The target is an ArsC/Spx/MgsR family protein from Lactococcus, and its partner here is a 94-residue minibinder.

Target sequence: MIKFYYRQGCGSSQKAKSWFEKYKINVDMKRMGEISKQDLQKILSYMDGGIETITKRSSMSNPQTQSSLDMLLEMNLDEGLEYLSRNAYLLRSPIVLDENKVQVGYNMDDLRQFFPREYRRLELATDQGFI

Starting binder: MRLRIRLTADGARARGTFRDDDGRPVDYDLEVRPSPDDPELFDGTLTLRRAGEEFVVEALIRPAPGRISIAASAKALRLAKRFARELRRALRAQ

In silico complex, binder last:
Amino acid sequence: MIKFYYRQGCGSSQKAKSWFEKYKINVDMKRMGEISKQDLQKILSYMDGGIETITKRSSMSNPQTQSSLDMLLEMNLDEGLEYLSRNAYLLRSPIVLDENKVQVGYNMDDLRQFFPREYRRLELATDQGFI
Amino acid sequence: MRLRIRLTADGARARGTFRDDDGRPVDYDLEVRPSPDDPELFDGTLTLRRAGEEFVVEALIRPAPGRISIAASAKALRLAKRFARELRRALRAQ
């Protein structure tokens, strides 16, 4: 089942939600604050980089958020994931994941990875003019 | 640097030296072990030593598709990312 972690008032979250609705793809909608440490570890394990790939950009954040992100850099992995699970406002949004793939932020082309396999087969046939 | 590593069910270990962006030698000791939570995931502990300082960095490693995620202090972050690039290359070459 696809988990969709969203934030209220987030334009990217709304765009991703509209994309899933447009293609009638069922998702389990969850508020970002519901994110578990276990899901954060799974999400991070699919990213190429460090913990910064799932957090807000410090240079584009208010001073309080910058300070909280700086504290994160002094933590080990276990502490950092725990800290983020209790401070989910520091995370980028939305975050979409299933059993073997993750998307952080809104990117319409990358969201296509969440098409069901059967839907992807039909989509290819339609693009080639078979259907 | 020429990092060579083979991941098995028992994990792996690699040691060596590379140079940072300023040309300083950095000793590394990487220990990788299977993650108990996911059969396709490995936990890594990277120890970096430079000029008498030691930095311990934790990593999450997915050999296929060759993804490495790092938790590091600001002091170690650039060194750890440089090392992770070479580890990623080594894992993809296998």

The site combines two stretches of the target. One runs from a helix bearing Gln41, Leu44, Ser45 and Tyr46, through a loop of Met47, Asp48, Gly49 and Gly50, to Ile51. The other includes Leu73, Asn76 and Leu77. All structures and binding outcomes here are computational estimates, and none has been measured. Each trial mutates the working design, the best binder so far, and is judged against it.

What happens with S73W, which puts a large aromatic side chain in a binder loop?

Result: Predicted binding is much weaker. Ser73 only grazes the target's Leu73, and with tryptophan the complex cannot be modelled reliably. There may be too little room for the ring. Serine stays.

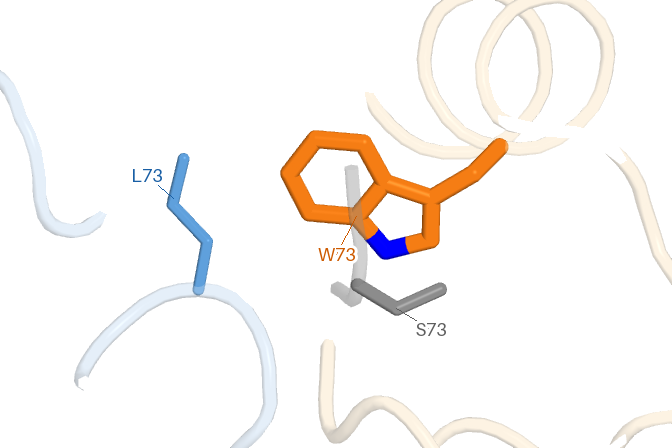
S73W overlaid on the earlier pose near target Leu73, with the old side chain gray, the new one orange and the target's residues blue. In every panel, a dashed line is a polar contact in that particular model; the text goes by what most predictions agree on, which may be fewer bonds.

How does R62H, on the binder's fourth strand, fare?

Result: The variant is predicted to bind worse and is set aside. Arg62 hydrogen-bonds to target Ser45 and rests against both Ser45 and Tyr46. The variant has no dependable placement, but the shorter histidine plausibly cannot reproduce that reach.

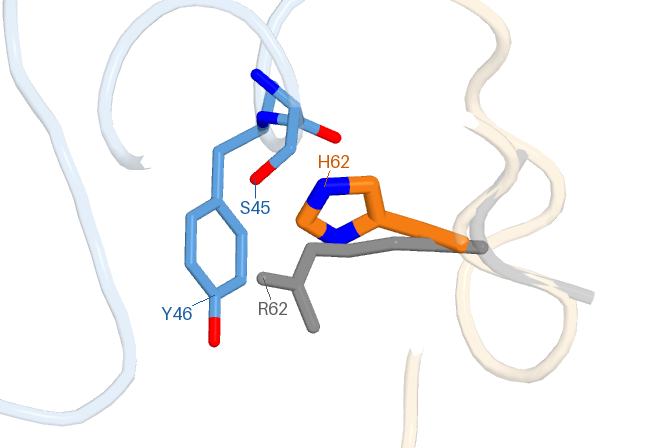
R62H overlaid on the earlier pose, with target Ser45 and Tyr46.

What does I68S do on the binder's fifth strand?

Result: It makes a far poorer predicted binder, whose position on the target is uncertain. Ile68 bonds to target Gly49 backbone to backbone, which serine could also do, so that contact does not explain the loss. Perhaps a branched, nonpolar side chain holds the strand in shape. Isoleucine stays.

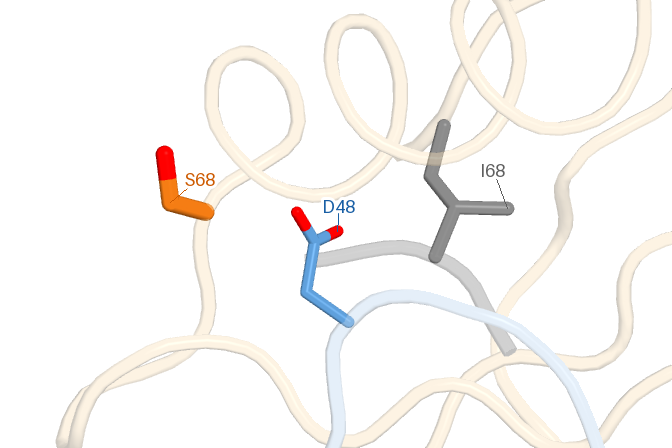
I68S overlaid on the earlier pose, with target Asp48.

What about L60Y, trading a leucine on the binder's fourth strand for tyrosine?

Result: The mutation is predicted to destabilize the complex greatly and is dropped. Leu60 nestles against the target's Leu44, Ser45 and Leu77. No trustworthy arrangement emerges for tyrosine, whose long, rigid side chain may not fit there.

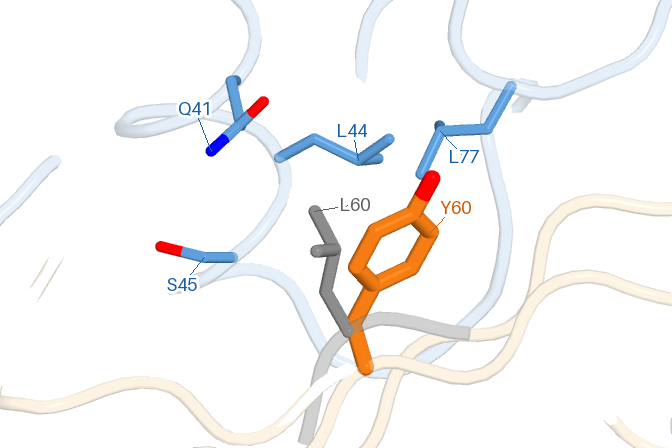
L60Y overlaid on the earlier pose, with target Gln41, Leu44, Ser45 and Leu77.

How does the binder respond to R62P?

Result: Predicted binding is far weaker, so Arg62 remains. The complex is again too uncertain to inspect. Like histidine, proline lacks arginine's reach toward target Ser45 and Tyr46. It also removes a backbone NH and tends to distort strands, which could explain the heavier penalty.

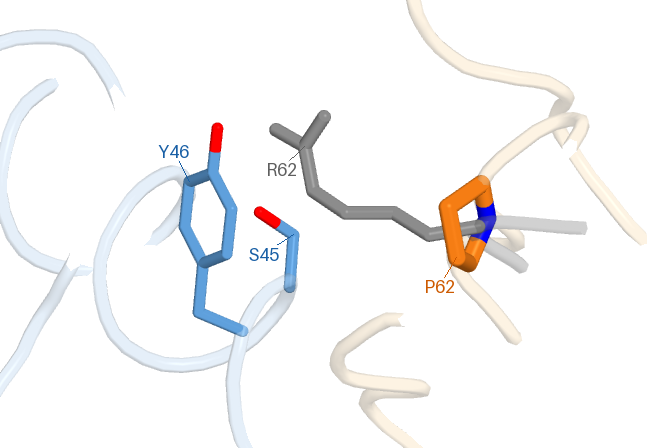
R62P overlaid on the earlier pose, with target Ser45 and Tyr46.

What follows from S35N, an exchange of polar residues in a binder loop?

Result: This variant is predicted to bind better and becomes the working design. Ser35 has no persistent contact with the target, whereas Asn35 just reaches its Gln41. Elsewhere, binder Arg67 now leans on target Met47. These modest additions may account for the gain.

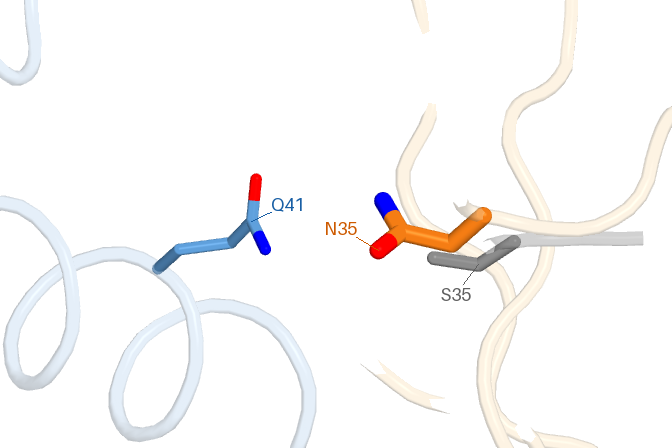
S35N, with target Gln41.

What if the binder takes L60F, an aromatic ring without tyrosine's hydroxyl?

Result: It is predicted to bind much worse, and leucine is retained. In the working design Leu60 touches target Gln41 as well as Leu44, Ser45 and Leu77, while the variant cannot be placed with confidence. Since both aromatics fare badly, the ring's bulk or shape is a likelier cause than the hydroxyl.

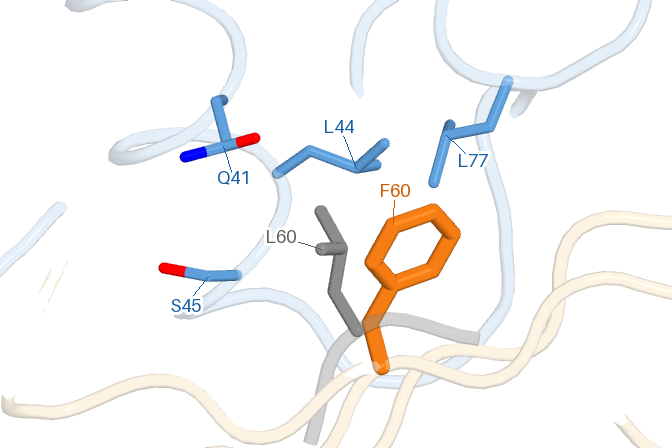
L60F overlaid on the earlier pose, with target Gln41, Leu44, Ser45 and Leu77.

How does P65M, in a binder loop, affect the complex?

Result: Predicted binding is about the same, and Pro65 stays. Either residue lies against target Tyr46, suggesting that both offer the ring an adequate nonpolar surface. Binder Arg67 loses its contact with target Met47 at no evident cost.

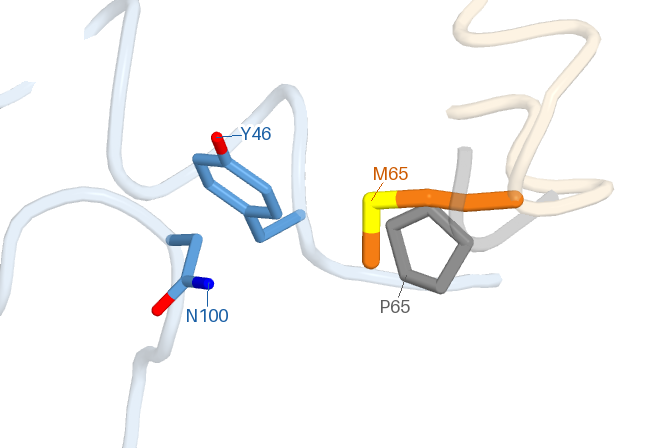
P65M, with target Tyr46 and Asn100.

What comes of D37V, which removes a negative charge from a binder loop?

Result: The variant is predicted to bind about as well and is not adopted. Asp37 only brushes target Gln41, and valine makes no lasting contact, so this position seems to contribute little.

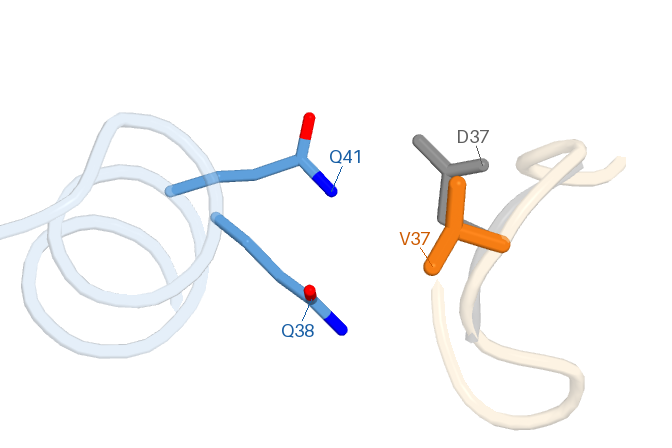
D37V, with target Gln38 and Gln41.

What happens when I70Y places an aromatic ring on the binder's fifth strand?

Result: Predicted binding is much stronger, and the mutation joins S35N in the working design. Ile70 forms a backbone hydrogen bond with target Gly49. Tyr70 keeps it, bonds to the backbone of target Ile51 too, and lies across Gly49 and Gly50. Glycines leave the main chain exposed, which probably suits a flat ring. The gain comes despite a lost salt bridge between binder Lys81 and target Glu52.

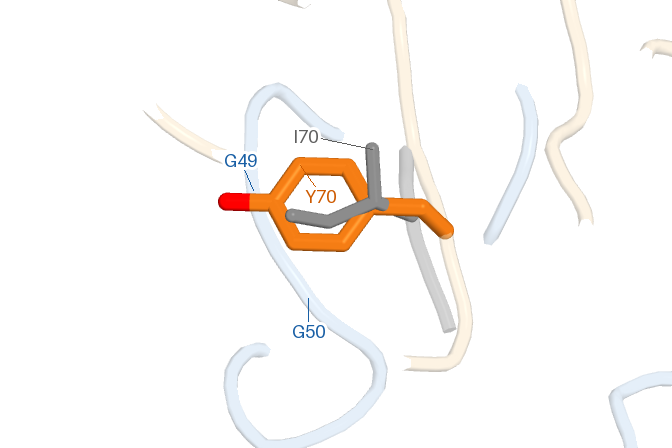
I70Y, with target Gly49 and Gly50.

And Y70S, which leaves a hydroxyl at that position but no ring?

Result: This is a much poorer predicted binder, so Tyr70 stays. Serine preserves the backbone bonds to target Gly49 and Ile51 but no longer covers the glycines, pointing to the ring as the source of tyrosine's advantage. Binder Arg67 and Ile68 also lose their salt bridge and hydrogen bond, respectively, to target Asp48. A bond gained between binder Ser69 and the backbone of target Met47 does not compensate.

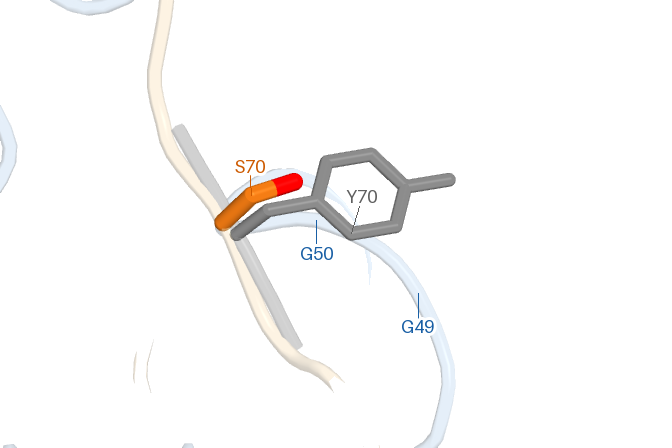
Y70S, with target Gly49 and Gly50.

How does I68V, which trims a carbon from the binder's side chain, compare?

Result: Predicted binding is essentially unchanged, and Ile68 is kept. Valine makes the same backbone-mediated bonds to target Asp48 and Gly49. Binder Arg92 gains a salt bridge to Asp48, while binder Arg67 leaves target Met47. Unlike serine, valine is branched and nonpolar, supporting the idea that this character steadies the strand.

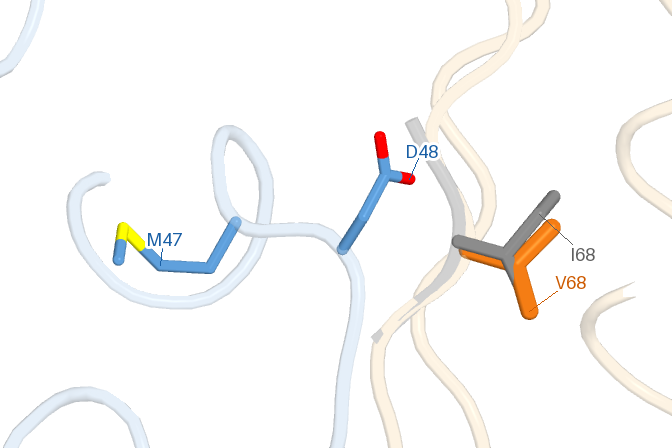
I68V, with target Met47 and Asp48.

What is the effect of E58T on the binder's fourth strand?

Result: The variant is a comparable predicted binder and is not carried forward. Like glutamate, threonine touches target Asn76 and hydrogen-bonds to the backbone of target Leu77, though it no longer rests against that leucine. Binder Ser69 gains a bond to the target's Met47 backbone, while binder Leu60 and Arg67 lose touch with target Ser45 and Met47, respectively. The negative charge appears dispensable.

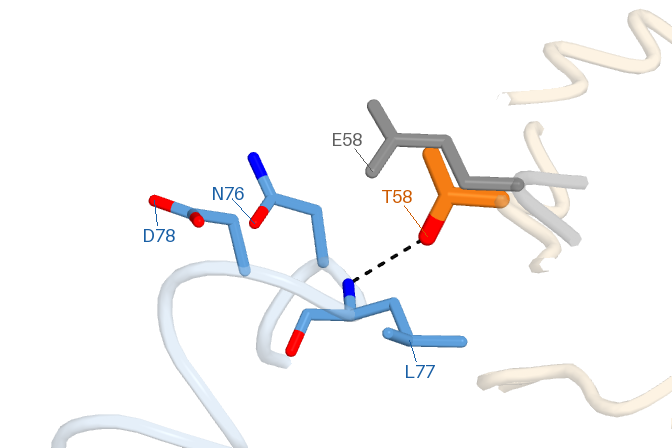
E58T, with target Asn76, Leu77 and Asp78.

What about L77R, which changes the binder's own Leu77, in its first helix?

Result: The mutation is predicted to stabilize the complex and enters the working design. Neither side chain makes sustained contact with the target, so there is no direct explanation. Binder Asn35 does gain a hydrogen bond to target Gln41, which may reflect an indirect effect.

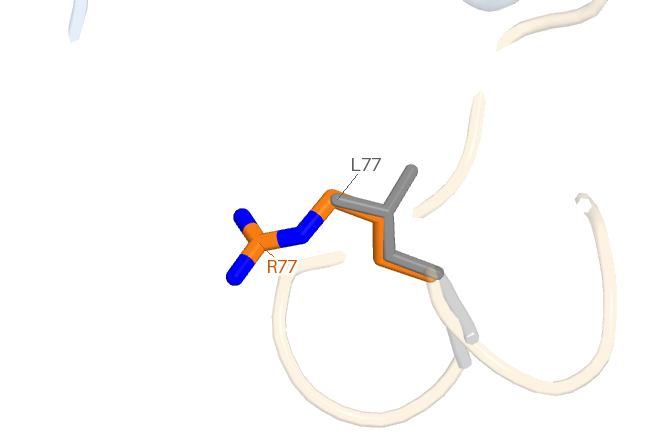
L77R in the binder, with no target residue near enough to draw.

What does R88K, swapping positive residues in the same helix, do?

Result: Predicted binding holds level, and Arg88 remains. Both residues sit against target Asp48 and form a salt bridge with it, so either seems able to supply the charge.

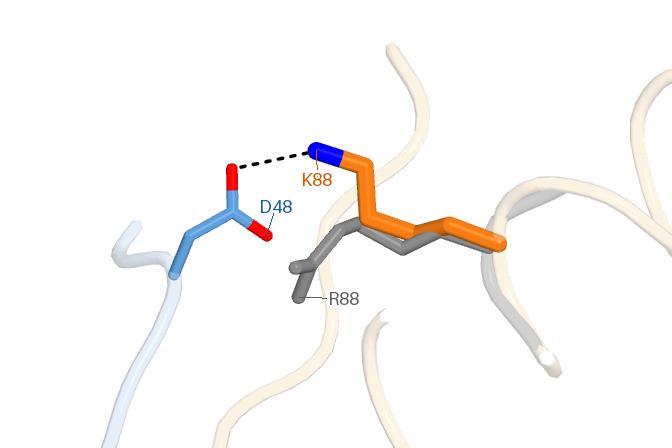
R88K, with target Asp48.

How does the binder fare with L60S, which makes that side chain small and polar?

Result: It is predicted to bind far worse, and Leu60 stays. Serine touches only target Ser45, giving up Gln41, Leu44 and Leu77. Binder Asn35 and Leu41 lose their interactions with target Gln41, and binder Glu58 loses its bond to the target's Leu77 backbone, although binder Arg62 engages Ser45 more fully. Serine probably underfills a space that the aromatics overcrowd.

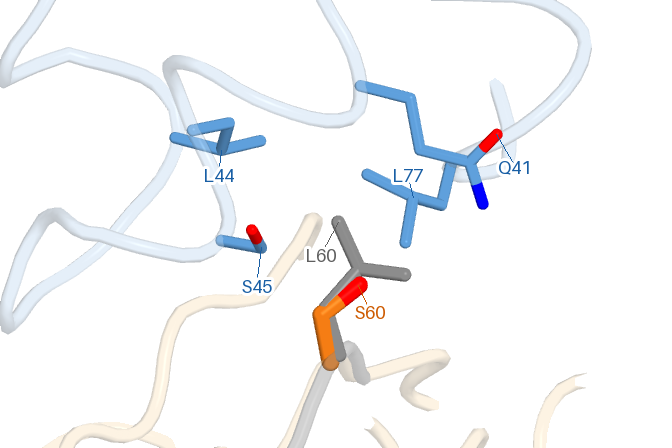
L60S, with target Gln41, Leu44, Ser45 and Leu77.

The best design overall is S35N/I70Y/L77R, a far better predicted binder than the starting design, with a confidently modelled interface.

Final binder: MRLRIRLTADGARARGTFRDDDGRPVDYDLEVRPNPDDPELFDGTLTLRRAGEEFVVEALIRPAPGRISYAASAKARRLAKRFARELRRALRAQ

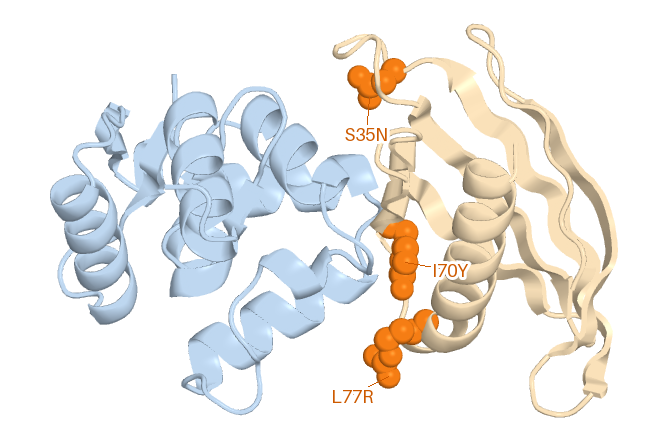
The whole final complex, with the target pale blue, the binder pale orange and the side chains of S35N/I70Y/L77R as orange spheres.

Against this target, the predictions favor a binder strand whose positions 68 and 70 pair with the target backbone at Gly49 and Ile51. Binder position 70 does best with a tyrosine covering target Gly49 and Gly50, and position 68 with a branched, nonpolar isoleucine or valine. On the neighboring strand, they favor leucine at 60 to fit against target Leu44 and Leu77, and a long arginine at 62 to reach target Ser45 and Tyr46.

Around this core, the models favor binder Asn35 near target Gln41 and, for less clear reasons, binder Arg77. They accept arginine or lysine at binder position 88, opposite target Asp48, along with glutamate or threonine at 58 and proline or methionine at 65. The binder changes they argue against are tyrosine or phenylalanine at 60, serine at 60, 68 or 70, histidine or proline at 62, and tryptophan at 73.